Q: The target is a magnesium chelatase domain-containing protein from Streptomyces: MVRASGESTAVIHATISPGLDSFTIDGVSHERETRDRIRAAIVNGGYDWPNGHVTVTVETVTGRALDSTHDLAIACAILGAAGHYRPNALANVVFIGELGLDGRVRPVADVNEAARSAIASPWTTALIADGDLSAIDVAGIGIYGVENLHQAVLTLQTFDRANS

The starting minibinder is: SSPPFVILQMLQEVKRLVRKAKNKEEIKEAKKVLKKLKKILDKVAPYLTDEQLEYYQSIYDSAVKKLKEKQ

Predicted structure:
Amino acid sequence: MVRASGESTAVIHATISPGLDSFTIDGVSHERETRDRIRAAIVNGGYDWPNGHVTVTVETVTGRALDSTHDLAIACAILGAAGHYRPNALANVVFIGELGLDGRVRPVADVNEAARSAIASPWTTALIADGDLSAIDVAGIGIYGVENLHQAVLTLQTFDRANS
Amino acid sequence: SSPPFVILQMLQEVKRLVRKAKNKEEIKEAKKVLKKLKKILDKVAPYLTDEQLEYYQSIYDSAVKKLKEKQ
């Protein structure tokens, strides 16, 4: 379970199960375009695409489902399911970022609104686009800016070791 | 928390501090934090993977470069 924020908030589930390779995403406005973008971002970000059935569900909690709003969260959920870090690395993280086809993390429209909407406790950590670091002004939580998926994975692997 | 987690948290804080710094007092504070971070990063380096060390070092280097641009 992965928490995401942007113009809406969502909970994201990703699973990888045995079988023929496939990739499905439910709960976004343009499923094919989102699948193509996420796959491209992961592969061009330097990670093998997982073998098997990759299934993602996006459950919008507030606002409405939007296309690219939760890209970073979706990609990080898939990479967690693929074994790059354990689920405990994600336990207190909210993801706020979009992805380019090259795996770069792009800023959102209003990082402060996104952060305020998603922060549920003082233990919350926000993993955001590096480009939003200058603009974010939410106090009392950990804020981690990343430029690309590789930096996001390295950050989450650090969280995994801390939570062990 | 583990030493790698603590240093990454400090690196992210100084990166943000440097980017937001607008006056001499804030620049001076950022310099103090960077000096402390360099010593800590050197001590923690043996416990990091090569990829983590490269990433943590890149955060440090970026913050130093940005701070110099503001002086």
């Amino acid at each position: 379970m992965v928490r995401a924020s942007g113009e809406s908030t969502a909970v994201i589930h990703a699973t990888i199960s045995p079988g023929l390779d496939s990739f499905t995403i439910d709960g976004v406005s343009h499923e094919r375009e989102t699948r193509d973008r996420i796959r491209a971002a992961i592969v061009n970000g330097g990670y093998d695409w997982p073998n098997g059935h990759v299934t993602v569900t996006v459950e919008t909690v507030t606002g409405r489902a939007l296309d690219s709003t939760h890209d970073l969260a979706i990609a990080c959920a898939i990479l967690g399911a693929a074994g790059h870090y354990r689920p405990n690395a994600l336990a207190n993280v909210v993801f706020i970022g979009e992805l380019g086809l090259d795996g770069r993390v792009r800023p959102v429209a209003d990082v402060n609104e996104a952060a305020r909407s998603a922060i549920a406790s003082p233990w919350t950590t926000a993993l955001i686009a590096d480009g939003d670091l200058s603009a974010i002004d939410v106090a009392g939580i950990g804020i981690y800016g990343v430029e690309n998926l590789h930096q996001a994975v390295l950050t989450l692997q650090t969280f995994d070791r801390a939570n062990s | 928390s583990s030493p790698p987690f603590v240093i990454l948290q400090m690196l992210q804080e100084v990166k943000r501090l440097v980017r937001k710094a607008k006056n001499k007092e804030e620049i001076k504070e950022a310099k103090k934090v960077l000096k402390k971070l360099k010593k800590i990063l050197d001590k923690v380096a043996p416990y990091l993977t090569d990829e983590q060390l490269e990433y943590y070092q890149s955060i440090y280097d970026s913050a130093v470069k940005k701070l110099k641009e503001k002086q």

A: Every structure and binding outcome discussed here is computed, not measured.

Q: Binder Q12, in helix 1, rests against target Y144 and hydrogen-bonds to the G145 backbone. Does Q12E disrupt association?

A: Yes, predicted association is severely disrupted, and no reliable pose emerges. A negative charge probably sits poorly against this ring and backbone.

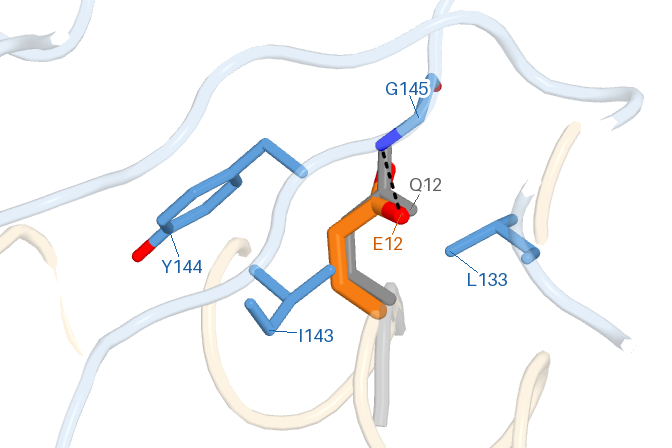
Q12E near target Y144 and G145, with the old side chain gray, the new one orange and target residues blue. Each close-up shows one of several predicted models, with close polar atoms joined by dashes; the text follows the consensus of the predictions, so the two can differ.

Q: Binder Q9 only grazes target Y144. What is the expected effect of Q9K?

A: It is expected to enhance binding, and this mutant becomes the best design so far. Lysine also just grazes Y144, so contacts don't explain the gain. Positive charge may suit a site with several acidic residues.

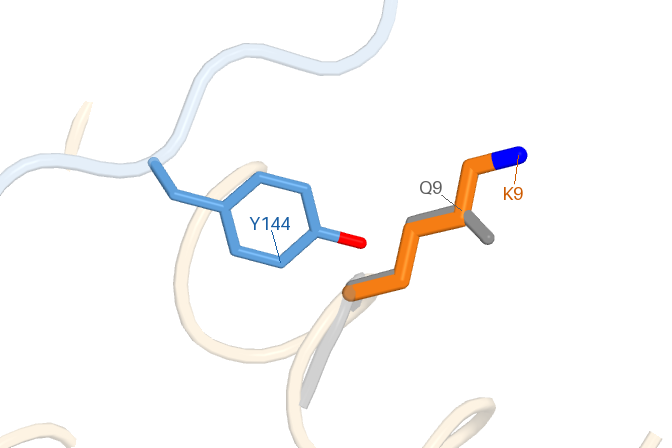
Q9K beside target Y144.

Q: Binder Q12 lies against target Y144 and G145, with its backbone bond. Is Q12S stronger, weaker or unchanged?

A: Essentially unchanged in the predictions, so glutamine stays. Serine touches Y144 but loses the G145 bond, which appears dispensable.

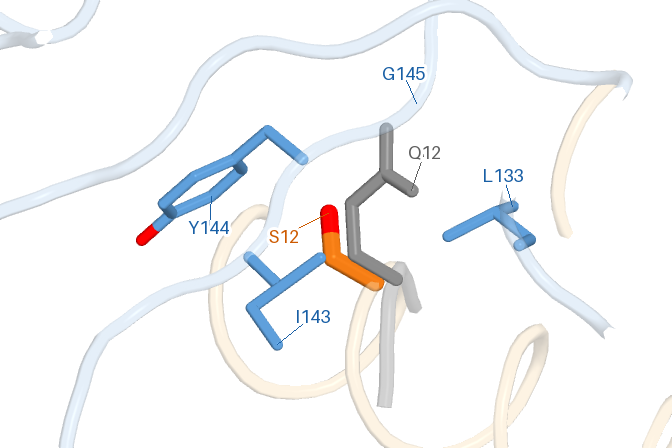
Q12S near target Y144 and G145.

Q: Binder E51, in helix 3, brushes target H150 and L154. Does E51L improve binding, or is it a liability?

A: It's a large predicted liability. Leucine only skims L154, so the replacement may sacrifice a useful charge for little hydrophobic contact.

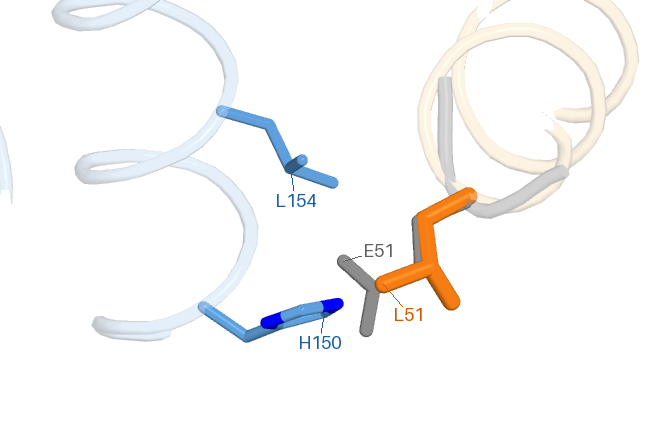
E51L beside target H150 and L154.

Q: Binder K9 lightly touches target Y144. Does K9E disrupt association?

A: Yes, predicted association is badly disrupted. Glutamate makes more contact with Y144, but binder K15 and K20 lose hydrogen bonds to the target backbone at G145 and S134. The order of lysine, glutamine, then glutamate suggests that charge matters here.

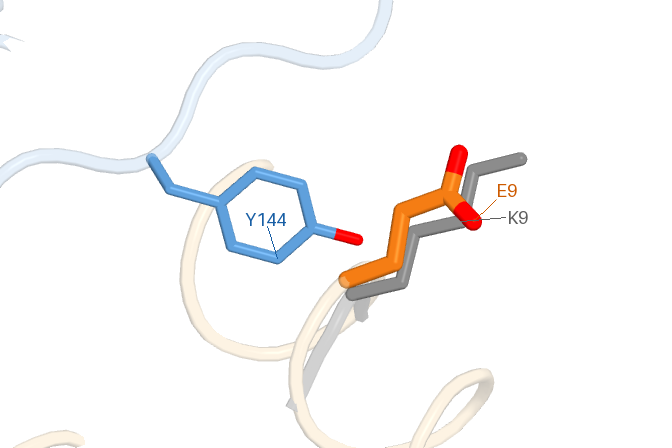
K9E beside target Y144.

Q: What is expected from E51K, at the binder glutamate bordering target H150 and L154?

A: It is expected to diminish binding greatly. Lysine brushes the same residues, which points to charge rather than packing.

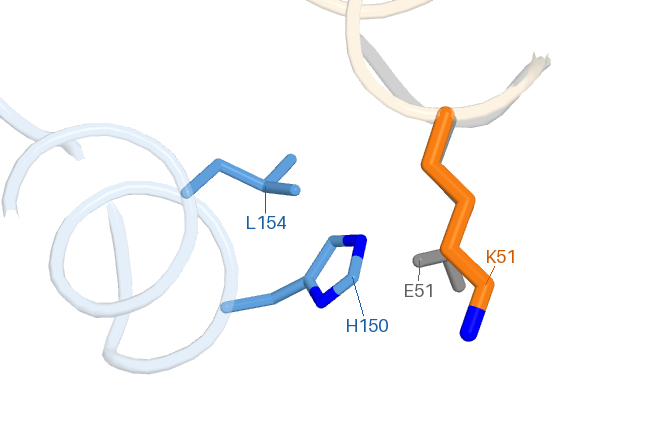
E51K beside target H150 and L154.

Q: And E51D, at that same lightly touching position: stronger, weaker or unchanged?

A: A stronger predicted binder, and now the best design so far. Aspartate settles against target L154, and binder Y55 gains a hydrogen bond to target T155. The shorter side chain probably fits better while keeping the negative charge.

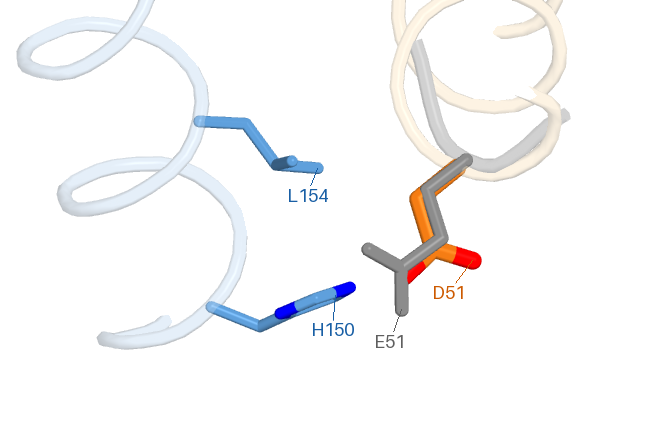
E51D beside target H150 and L154.

Q: Binder Y55 lies against target Q151 and L154 and hydrogen-bonds to T155. Is Y55S an improvement or a liability?

A: A severe predicted liability, with no dependable pose. Serine keeps a hydroxyl but probably lacks the reach and surface to cover this target helix.

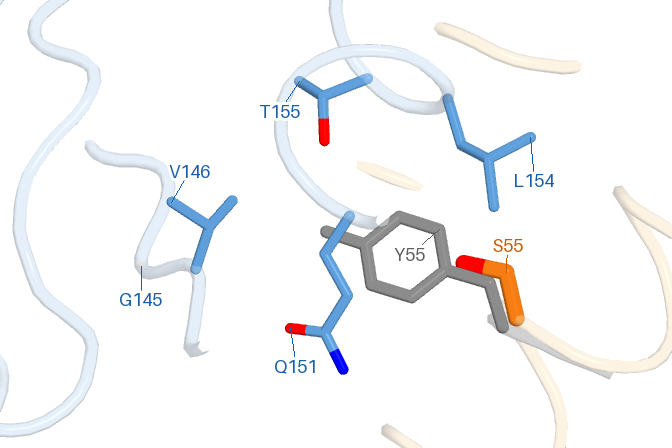
Y55S laid onto the earlier design's pose, near target Q151, L154 and T155.

Q: Binder R16 touches target L133 and hydrogen-bonds to the I136 backbone. Does R16W disrupt association?

A: No, predicted association is about the same, so arginine stays. Tryptophan contacts target L133, I136 and I143 and bonds to the backbone of the first two, while binder Q52 loses its bond to target R161. The added packing may merely offset the lost charge.

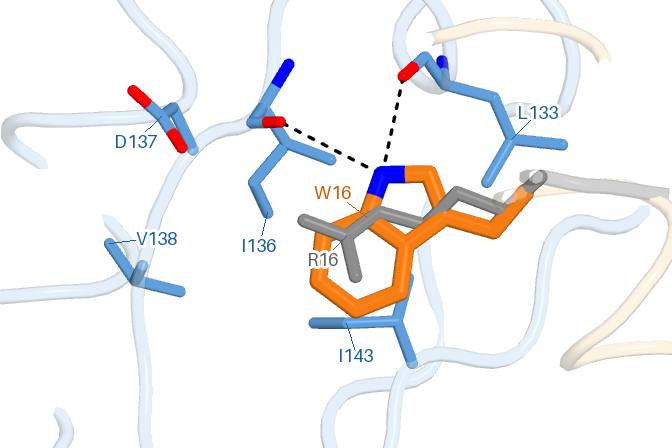
R16W among target L133, I136 and I143.

Q: Binder R19 touches target L133 and forms a salt bridge and a backbone hydrogen bond with D130. What should R19Y do?

A: It is expected to enhance binding, and is carried forward. Tyrosine gives up both D130 interactions and lies against L133 and S134, while binder K20 gains contact with S134. Covering this patch with a ring may be worth more than the salt bridge.

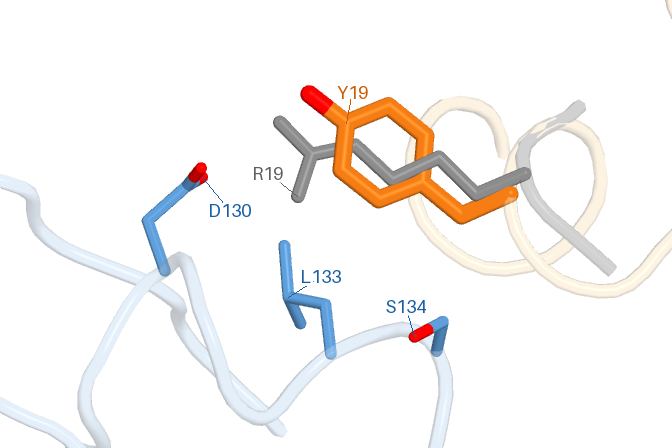
R19Y near target D130, L133 and S134.

Q: Binder Q12 still touches target Y144 and bonds to G145. Is Q12F stronger, weaker or unchanged?

A: A much weaker predicted binder. Phenylalanine touches both and reaches L133, but the backbone bond goes, as does binder K9's contact with Y144. Since serine tolerates losing that bond, bulk is the likelier problem.

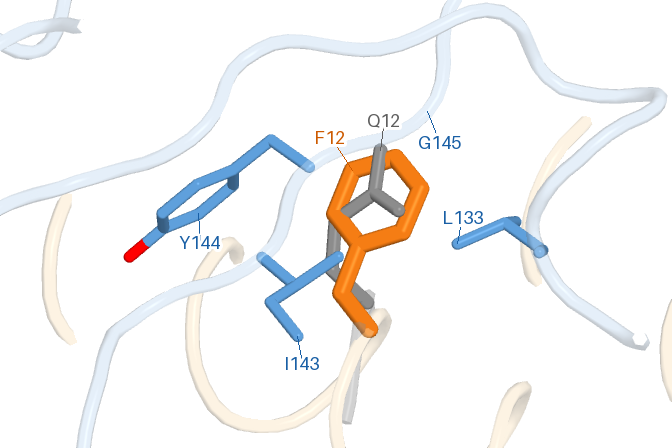
Q12F near target L133, Y144 and G145.

Q: Binder S58, in helix 3, grazes target Q151. Is S58V an improvement or a liability?

A: It's a predicted liability. Valine is equally peripheral, and although binder K15 and Y19 gain hydrogen bonds, K9, D51 and Y56 lose contacts. A branched side chain that favors helices less may shift the fit.

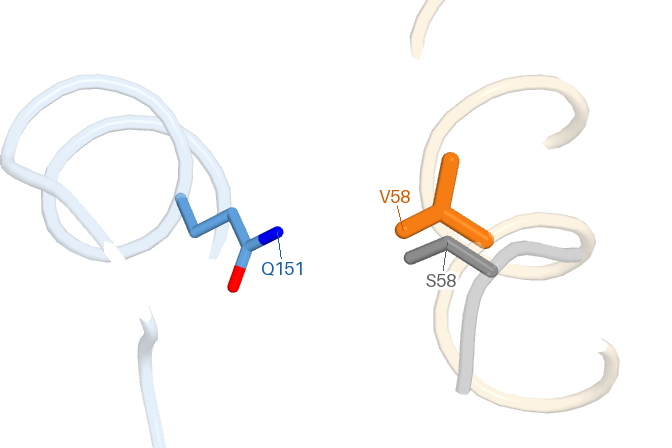
S58V beside target Q151.

Q: In the best design so far, binder Y55 covers target Q151, L154 and T155, bonding to the last. Does Y55S disrupt association in this setting?

A: Yes, predicted association is again severely disrupted. Serine retains only L154, and binder L8 loses contact with target T155. The ring probably helps seat both binder helices.

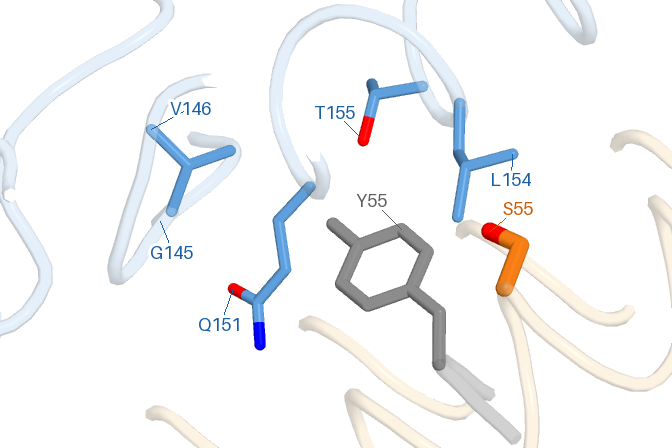
Y55S near target Q151, L154 and T155.

Q: Binder K20 touches target S134 and hydrogen-bonds to the S134 and I136 backbones. What is expected from K20Q?

A: It is expected to have little effect, so lysine stays. Glutamine still touches S134 and bonds to the L133 and I136 backbones, suggesting that a long hydrogen-bond donor suffices without charge.

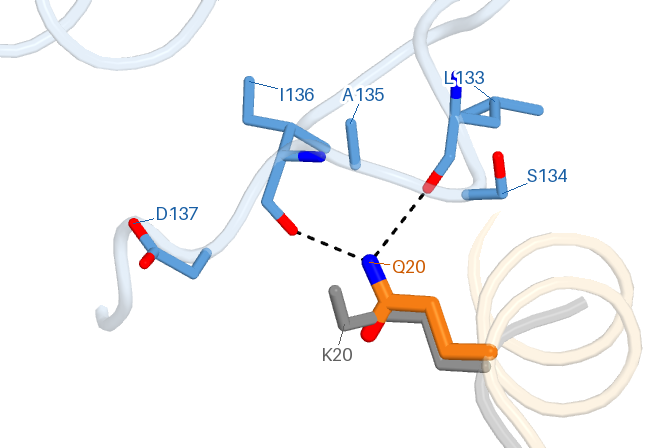
K20Q near target L133, S134 and I136.

Q: And K20N, replacing the same backbone-bonding lysine: stronger, weaker or unchanged?

A: A weaker predicted binder. Asparagine only brushes target L133 and S134 and makes neither bond. One carbon shorter than glutamine, it probably cannot reach.

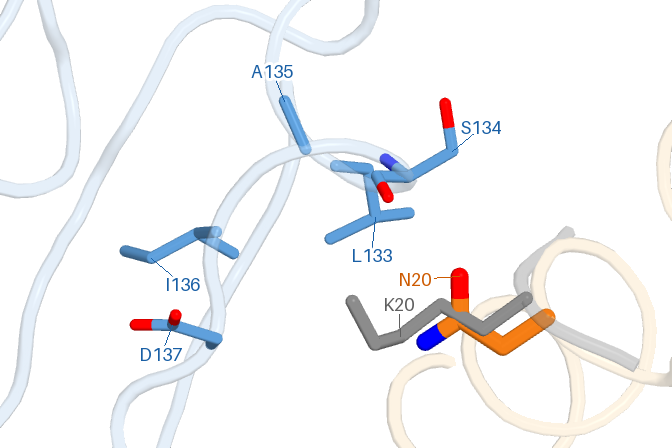
K20N near target L133, S134 and I136.

Q: Binder R16 now rests against target L133 and I143. Is R16E an improvement or a liability?

A: A major predicted liability, leaving no credible pose. Uncharged tryptophan is tolerated here, so the likely trouble is an acid beside hydrophobic residues and backbone carbonyls.

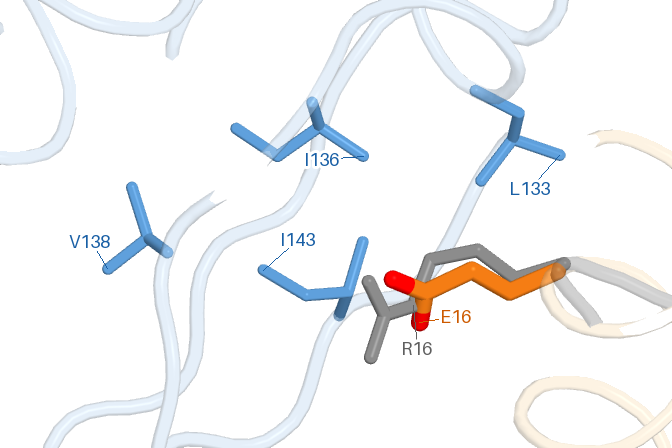
R16E near target L133, I136 and I143.

Q: Does Q12H, replacing the binder glutamine against target Y144 and G145, disrupt association?

A: Yes, predicted association is weakened. Histidine keeps both contacts and the backbone bond, but binder K9 loses Y144, and Y19 and K20 lose packing against target S134. Even a small ring may nudge helix 1 aside.

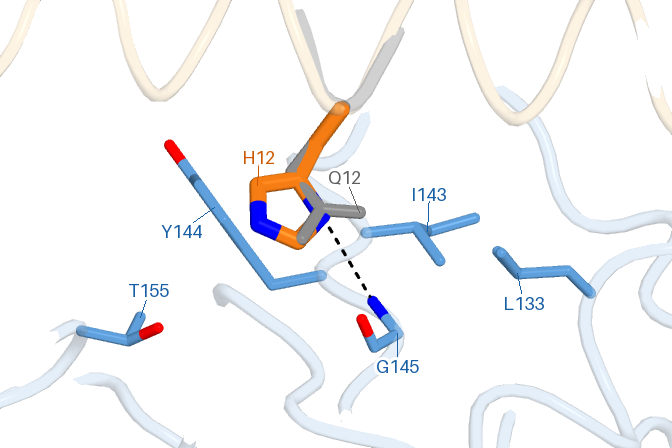
Q12H near target Y144 and G145.

Q: What is expected from Q12W, at that same spot against target Y144 and G145?

A: It is expected to diminish binding greatly. Tryptophan touches both without the backbone bond, while binder K9 loses Y144 and Y56 loses its bond to target T158. Crowding is again the probable cause.

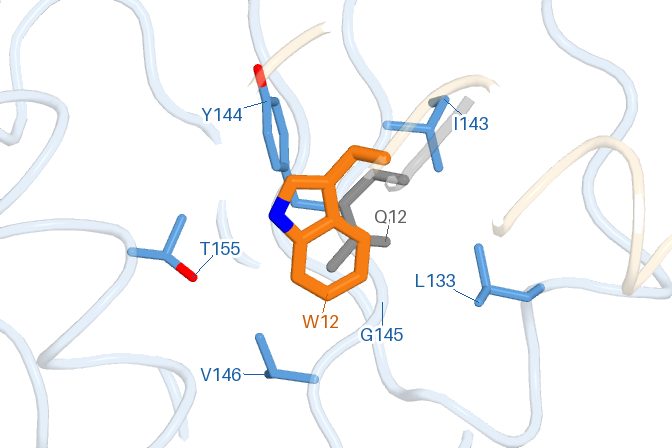
Q12W near target Y144 and G145.

Q: Which design is best overall?

A: The mutant combining Q9K, E51D and R19Y, which has a confidently modelled interface and is predicted to bind far better than the start: SSPPFVILKMLQEVKRLVYKAKNKEEIKEAKKVLKKLKKILDKVAPYLTDDQLEYYQSIYDSAVKKLKEKQ

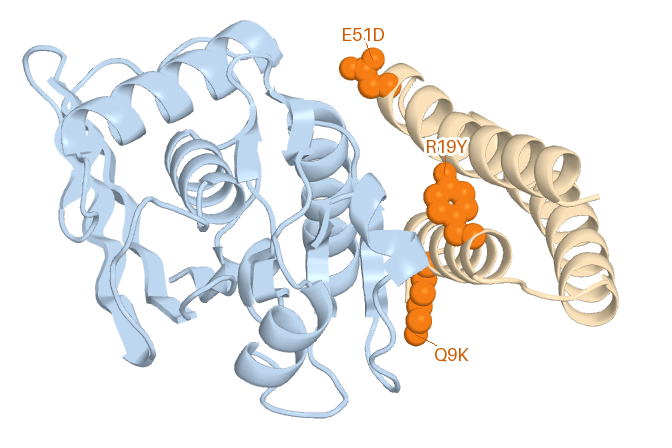
The final complex, with the target pale blue, the binder pale orange and side chains that differ from the start as orange spheres.

Q: What does this target want from a binder?

A: Along binder helix 1, the predictions favor lysine at 9 beside target Y144, and glutamine or the smaller serine at 12. Position 16 accepts arginine or tryptophan against target L133 and I143. Tyrosine is preferred at 19, over L133 and S134, and 20 needs a donor long enough to reach the target backbone, such as lysine or glutamine.

On helix 3, they favor an acid at 51, preferably aspartate, near target H150 and L154, and tyrosine at 55 across Q151, L154 and T155.

Other binder residues contribute modelled contacts but are never varied. F5 and L8 supply hydrophobic packing around target T158, K15 forms a salt bridge with D130, and Y56 hydrogen-bonds to T158.

The predictions disfavor glutamate at binder positions 9, 12 and 16, rings at 12, asparagine at 20, leucine or lysine at 51, serine at 55 and valine at 58.